# Minibinder substitutions against a MazG domain protein from Embleya

A leucine on one of the target's helices marks the centre of this site, with a proline and a methionine nearby and acidic residues on either side. The target is the NTP pyrophosphohydrolase MazG putative catalytic core domain-containing protein from Embleya, and the sequence used may be a single domain of it.

Target sequence: MDADTWAAIEQLRRWLDAHHHAAGDDPVPLRILKIMEEAGEVAAAYHGVLGANPRKGVTHTLDDVRLELCDVIATAAVALATLCPDPQAEFRRHLDHLVQRALPPNTPRP

Starting minibinder, 80 residues: GPLDGLPIKDHPFYEPIDAGFKIIINFAKKYAKNPKSLKSIKSMLKSFRGFMRGVLQDDELVDKIMARLIKQVEEILKNR

Co-folded model of the target and the binder:
Amino acid sequence: MDADTWAAIEQLRRWLDAHHHAAGDDPVPLRILKIMEEAGEVAAAYHGVLGANPRKGVTHTLDDVRLELCDVIATAAVALATLCPDPQAEFRRHLDHLVQRALPPNTPRP
Amino acid sequence: GPLDGLPIKDHPFYEPIDAGFKIIINFAKKYAKNPKSLKSIKSMLKSFRGFMRGVLQDDELVDKIMARLIKQVEEILKNR
């Protein structure tokens, strides 16, 4: 995710602060639960692709699943921006760590 | 735990459901005396129901879990 993408995430975070009843309480629990909600929507959309309910049949496309995945990414990025002042640097650092772990076999630290 | 006796312990999403339940209870306990927190609690309940509907695909089970959660939230708010 590039700097322009993180700037858009920050705009969403500020919009949420301005339009939600976060004043006087902690916004973090709700922003965590929003990630969970969007993950549920991914699951529902994919069940719809598979036609998992035989009475309904196929009700969704993979385009729907991709849009729900975008919502998961965006809501998680907003939550990260809520918890840290430089979410771009934090995500980049952790992503580099995950890529390094996917390379040759290593023993996890004891 | 909060889900004892429900047919969910072996479900792949048991752990996230248990966690979401506890997140809402802990928030309600912490902010019970703040009347502005009621809107936040209602939003969290709505989001959690949405998550469970998506992953469980079983509205009866979702309703049972939500009924337990709402009962506990109401008890917390009553005792504030």

The structures and binding outcomes described here all come from computer prediction, not from measurement.

The central leucine is target L33. In the starting design, binder I23 and I24 meet it from helix 1, and M44 and S47 from helix 2. To one side, binder F27, Y31 and S40 face the target loop carrying D25 and D26. To the other, binder F51 rests on target M36, and binder Q57 on target H47. Each candidate is made from, and compared with, the best design so far, called the reference. Substitutions are always in the binder.

1. S47K, F48M and F51V together make the modelled interaction weaker. Binder S47 touches target L33 and hydrogen bonds to E37. The lysine forms a salt bridge with E37 instead, but also brings its positive charge near target K34. Binder M48 and V51 both contact target M36, while binder S40 loses its hydrogen bond to target D25. Charge repulsion or the loss of aromatic bulk may outweigh the new salt bridge, though the effects cannot be separated.

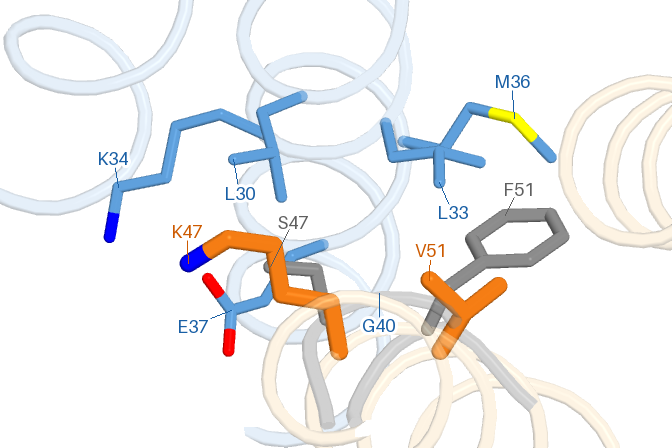
S47K and F51V near target L33, K34, M36 and E37, with old side chains in gray, new ones in orange and target residues in blue. Only one of the repeated predictions is pictured each time, with dashes for its possible hydrogen bonds; only those that persist from model to model count as bonds in the text.

2. With K39I and M44I, computed binding goes down. Neither residue at binder position 39 keeps up a contact with the target. Binder M44 spans target P29, L30 and L33, whereas isoleucine reaches only the leucines. The shorter, branched side chain probably covers this hydrophobic patch less well, although K39I may also contribute.

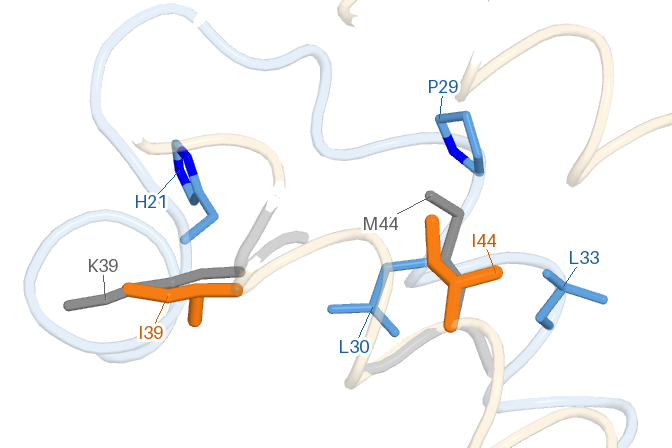
M44I and K39I, shown with target H21, P29, L30 and L33.

3. Combining I24W with M44V is predicted to diminish binding sharply. In the reference, both binder positions lie against target L33, and M44 also covers P29 and L30. The candidate cannot be placed reliably on the target, so its contacts are unknown. A much larger side chain at one position and a smaller one at the other plausibly spoil the fit around L33.

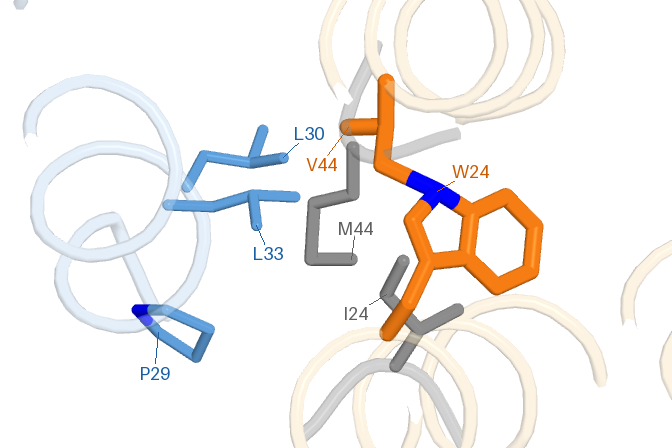
M44V and I24W beside target P29, L30 and L33.

4. I24F, Y31R and N34Q lower computed binding. Binder F24 only grazes target L33, and the neighbouring binder I23 loses that contact. Binder R31 exchanges the tyrosine's packing against target D25 and D26 for a salt bridge to D25, and Q34 gives up a faint contact with the same loop. Helix 2 gains hydrogen bonds to the backbone of target H19, H20 and A22, but the new polar contacts apparently do not repay the lost packing.

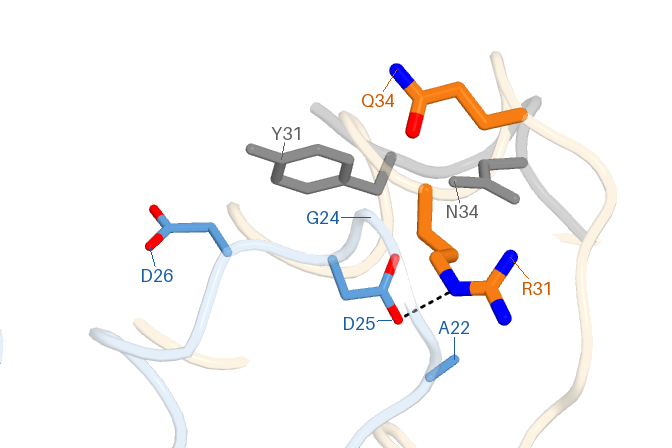
Y31R and N34Q with target A22, G24, D25 and D26.

5. F51L on its own weakens the modelled interaction. Phenylalanine and leucine both sit against target M36, so the contact partner does not explain the difference. A likely reason is that the broad aromatic ring offers methionine a better surface than a smaller aliphatic group does.

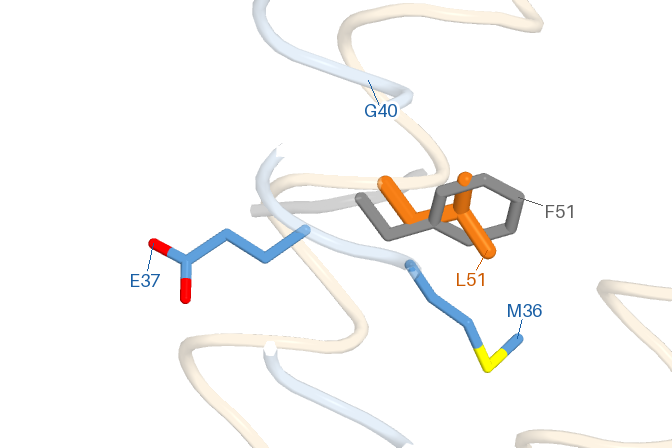
F51L next to target M36, E37 and G40.

6. Y31M is predicted to diminish binding. The binder's tyrosine lies along target D25 and D26, while methionine makes only glancing contact with D25. This suggests that the loop, although acidic, is well served by a flat ring with a polar tip, which a flexible nonpolar chain does not replace.

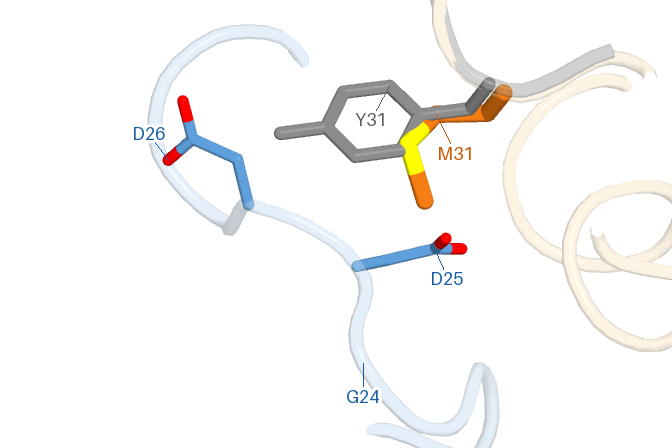
Y31M beside target G24, D25 and D26.

7. When G20T is paired with F51T, computed binding falls steeply. In the reference, binder G20 is just within reach of target L33 and M36, and F51 rests on M36. The candidate has no dependable bound arrangement to inspect. Threonine may crowd the interface at position 20 while supplying too little hydrophobic surface at 51, and either could account for the drop.

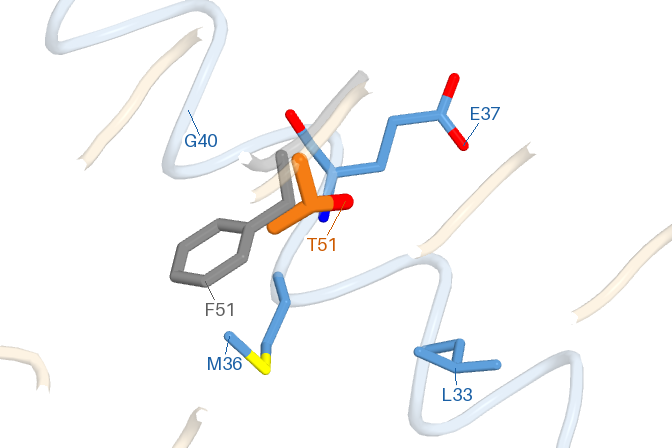
F51T with target L33, M36, E37 and G40.

8. G50R is predicted to boost binding. Glycine at this helix 2 position has no lasting contact with the target, whereas arginine lies against target E37 and forms a salt bridge with it. The gain may come from having a side chain that reaches E37, and replacing glycine may also steady the helix. G50R is carried forward, and this candidate replaces the starting design as the reference.

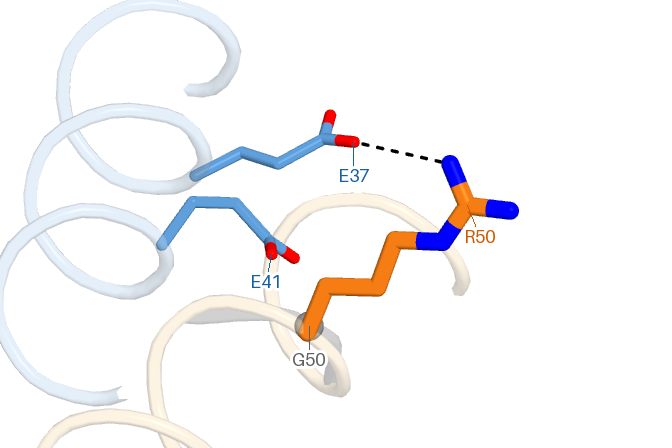
G50R near target E37 and E41.

9. With K30G, the modelled interaction gets weaker. Binder K30 only brushes target D26, and glycine loses even that, although binder S37 gains a hydrogen bond to target D25. The lysine may provide a loose attraction to the acidic loop, or glycine may make helix 1 less stable.

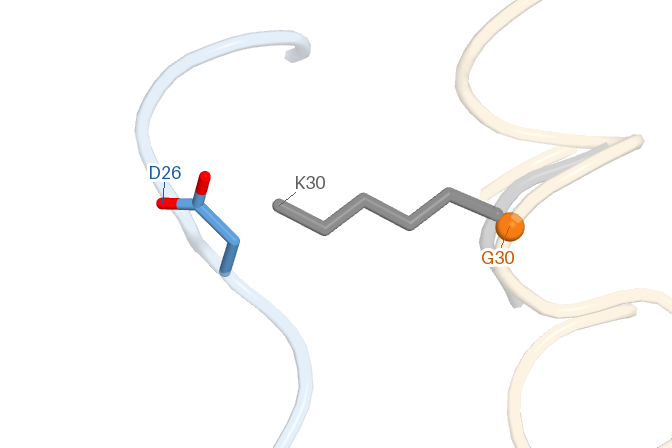
K30G and target D26.

10. I8F, S40T and G54F together make the modelled interaction much weaker. Binder position 8 stays away from the target. At binder position 40, the hydrogen bond moves from the backbone of target A23 to D25. Binder F54 presses against target G40, E41 and A44, where glycine makes only a light approach. Despite some new polar contacts, binder S47 loses target L33 and binder Q57 loses target H47. The ring may be wedging the helices apart, though it is not tested alone.

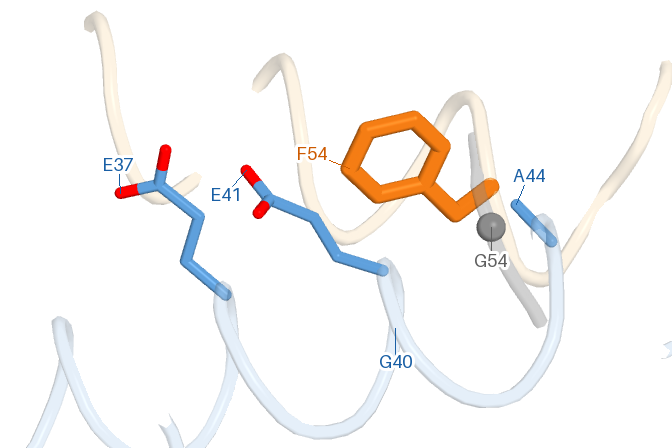
G54F facing target E37, G40, E41 and A44.

11. M44V with F48V sends computed binding far down. In the reference, binder M44 covers target P29, L30 and L33, and binder F48 also leans on L33. No trustworthy complex emerges for the candidate. Valine is short and less suited to helices, so the pair probably hollows out the hydrophobic centre and may unsettle helix 2.

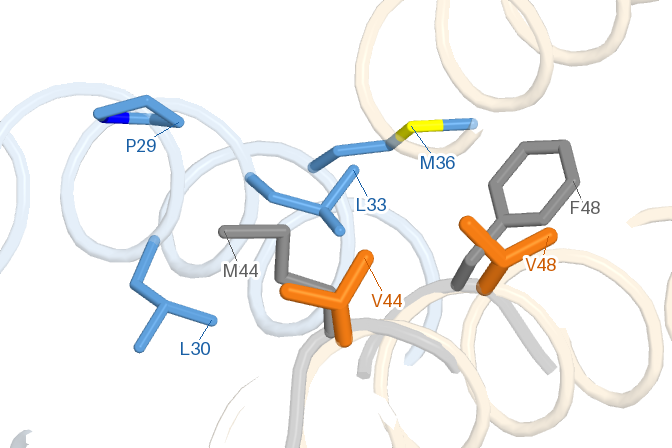
M44V and F48V with target P29, L30, L33 and M36.

12. R50K leaves computed binding about level. Lysine keeps both the packing against target E37 and the salt bridge, so arginine's particular head group appears unnecessary. The reference retains R50.

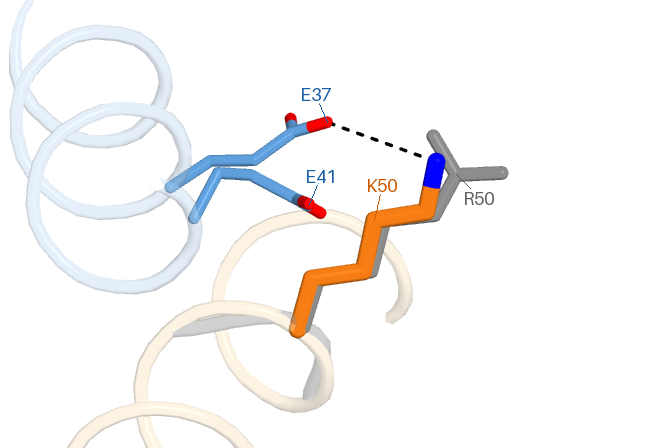
R50K beside target E37 and E41.

13. With H11S, K39E and D59E, computed binding goes up. These binder positions lie in a loop, helix 2 and helix 3, respectively. None holds a contact with the target before or after, so the contacts do not explain the gain. An effect on the binder's own fold or overall charge is possible. All three substitutions pass into the new reference.

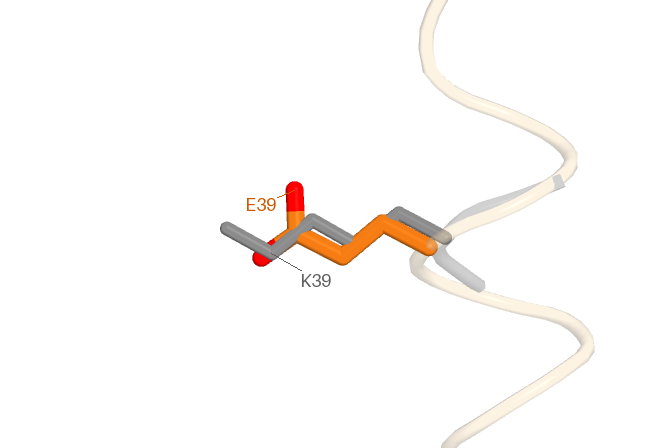
K39E on the binder, with no target residue close enough to be drawn.

14. K36A and L38D make the modelled interaction stronger. Binder K36 touches target H21 and A23, and alanine keeps only A23, while position 38 stays off the interface. Target L30 now meets binder F27 and S40 in place of S43. A smaller residue may let this end of helix 2 settle differently, and aspartate often stabilizes the first turn of a helix, but neither effect is isolated. Both substitutions are carried forward.

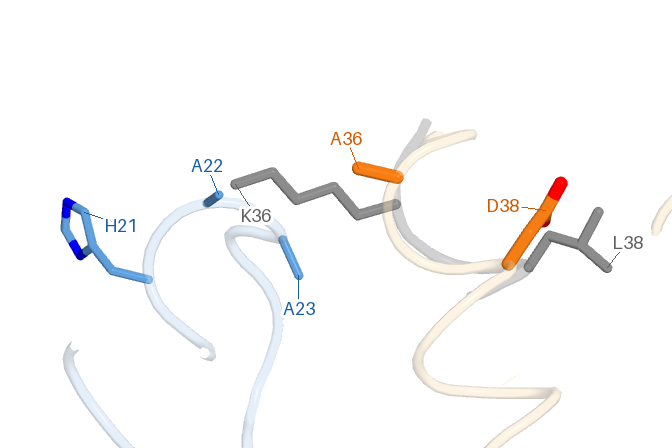
K36A and L38D with target H21, A22 and A23.

15. After R50L, the modelled interaction is essentially unchanged. Leucine still lies against target E37 but cannot form a salt bridge. Since arginine, lysine and leucine perform similarly, the advantage over glycine probably comes from packing or helix stability more than from charge. R50 stays in the reference.

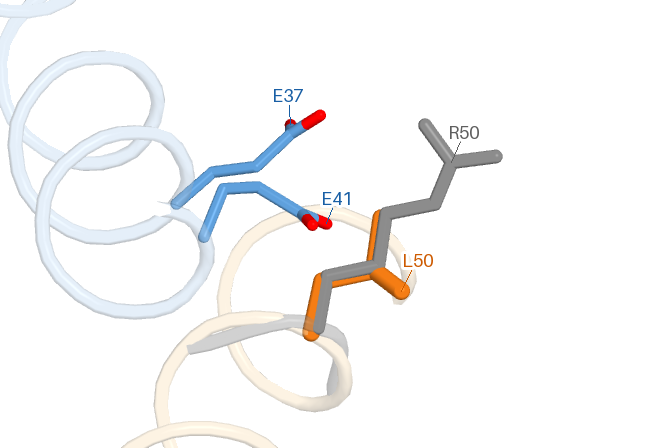
R50L near target E37 and E41.

16. Y31H plus F48M is predicted to diminish binding. In the reference, binder Y31 lies over target D25 and D26 and hydrogen bonds to the D26 backbone, whereas the shorter histidine scarcely reaches D25. Binder M48 preserves the phenylalanine's contacts with target L33 and M36. Elsewhere, binder A36 loses target A23, and binder R50 comes near the like-charged target K34. The looser hold on the loop is the most visible explanation, though F48M may share responsibility.

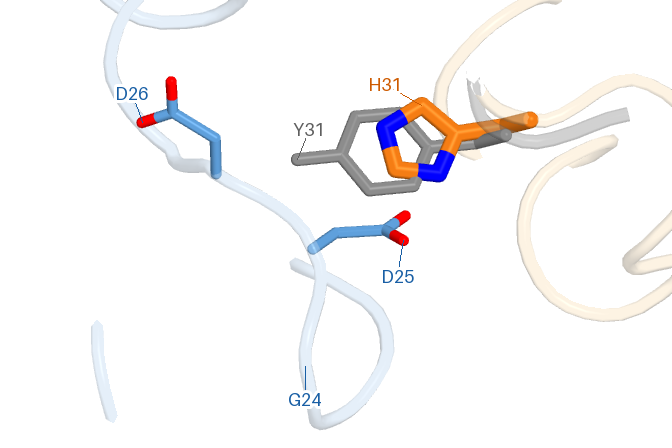
Y31H alongside target G24, D25 and D26.

17. G54N brings computed binding down. The binder's glycine skims target G40, A43, A44 and H47, while asparagine bears directly on G40 and A44. Contacts shift along the interface: binder R50 gains a salt bridge to target E41, but binder S47 leaves target L33, and binder S43 replaces F27 and S40 against target L30. The helices seem to pass too closely here to take this side chain without moving.

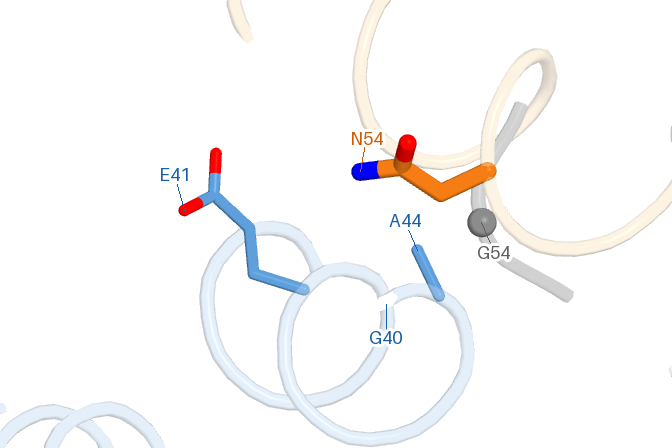
G54N facing target G40, E41 and A44.

The best design overall is candidate 14, which carries H11S, K36A, L38D, K39E, G50R and D59E. Its predicted binding is far stronger than that of the starting design, and its interface is modelled with confidence.

Final sequence: GPLDGLPIKDSPFYEPIDAGFKIIINFAKKYAKNPASDESIKSMLKSFRRFMRGVLQDEELVDKIMARLIKQVEEILKNR

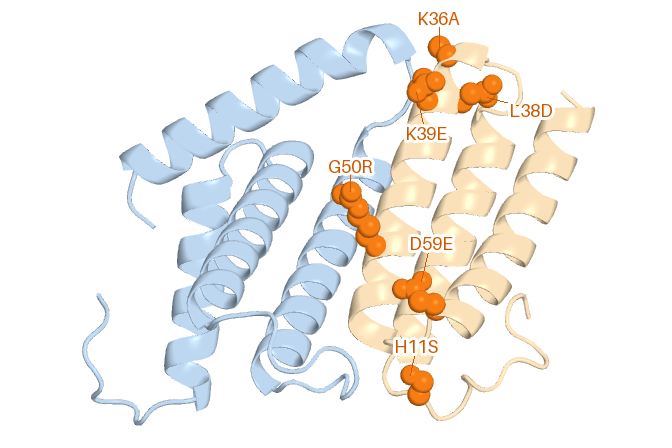
The whole final complex, with the target in pale blue, the binder in pale orange and the side chains that differ from the start as orange spheres.

The predictions favor a binder that covers target P29, L30, L33 and M36 with closely fitted hydrophobic side chains: I23, I24 and F27 on helix 1, and M44, F48 and F51 on helix 2. The clearest preference in this group is for phenylalanine over leucine at position 51. Support for isoleucine at 24, a long methionine at 44 and a ring at 48 comes only from combined substitutions.

Around that core, the target's D25 and D26 loop is best matched by tyrosine at binder position 31, with K30 nearby and binder S37 and S40 supplying hydrogen bonds to D25. Target E37 takes a hydrogen bond from the small binder S47 and packing from position 50, where arginine, lysine and leucine serve about equally. At binder position 54, opposite target G40 and A44, glycine is favored over the larger residues tried.

The predictions argue against shrinking the core side chains, adding bulk where the helices pass closely, and giving up packing for a salt bridge. They also reward some changes at the rim and away from the interface, even where no new contact accounts for the gain.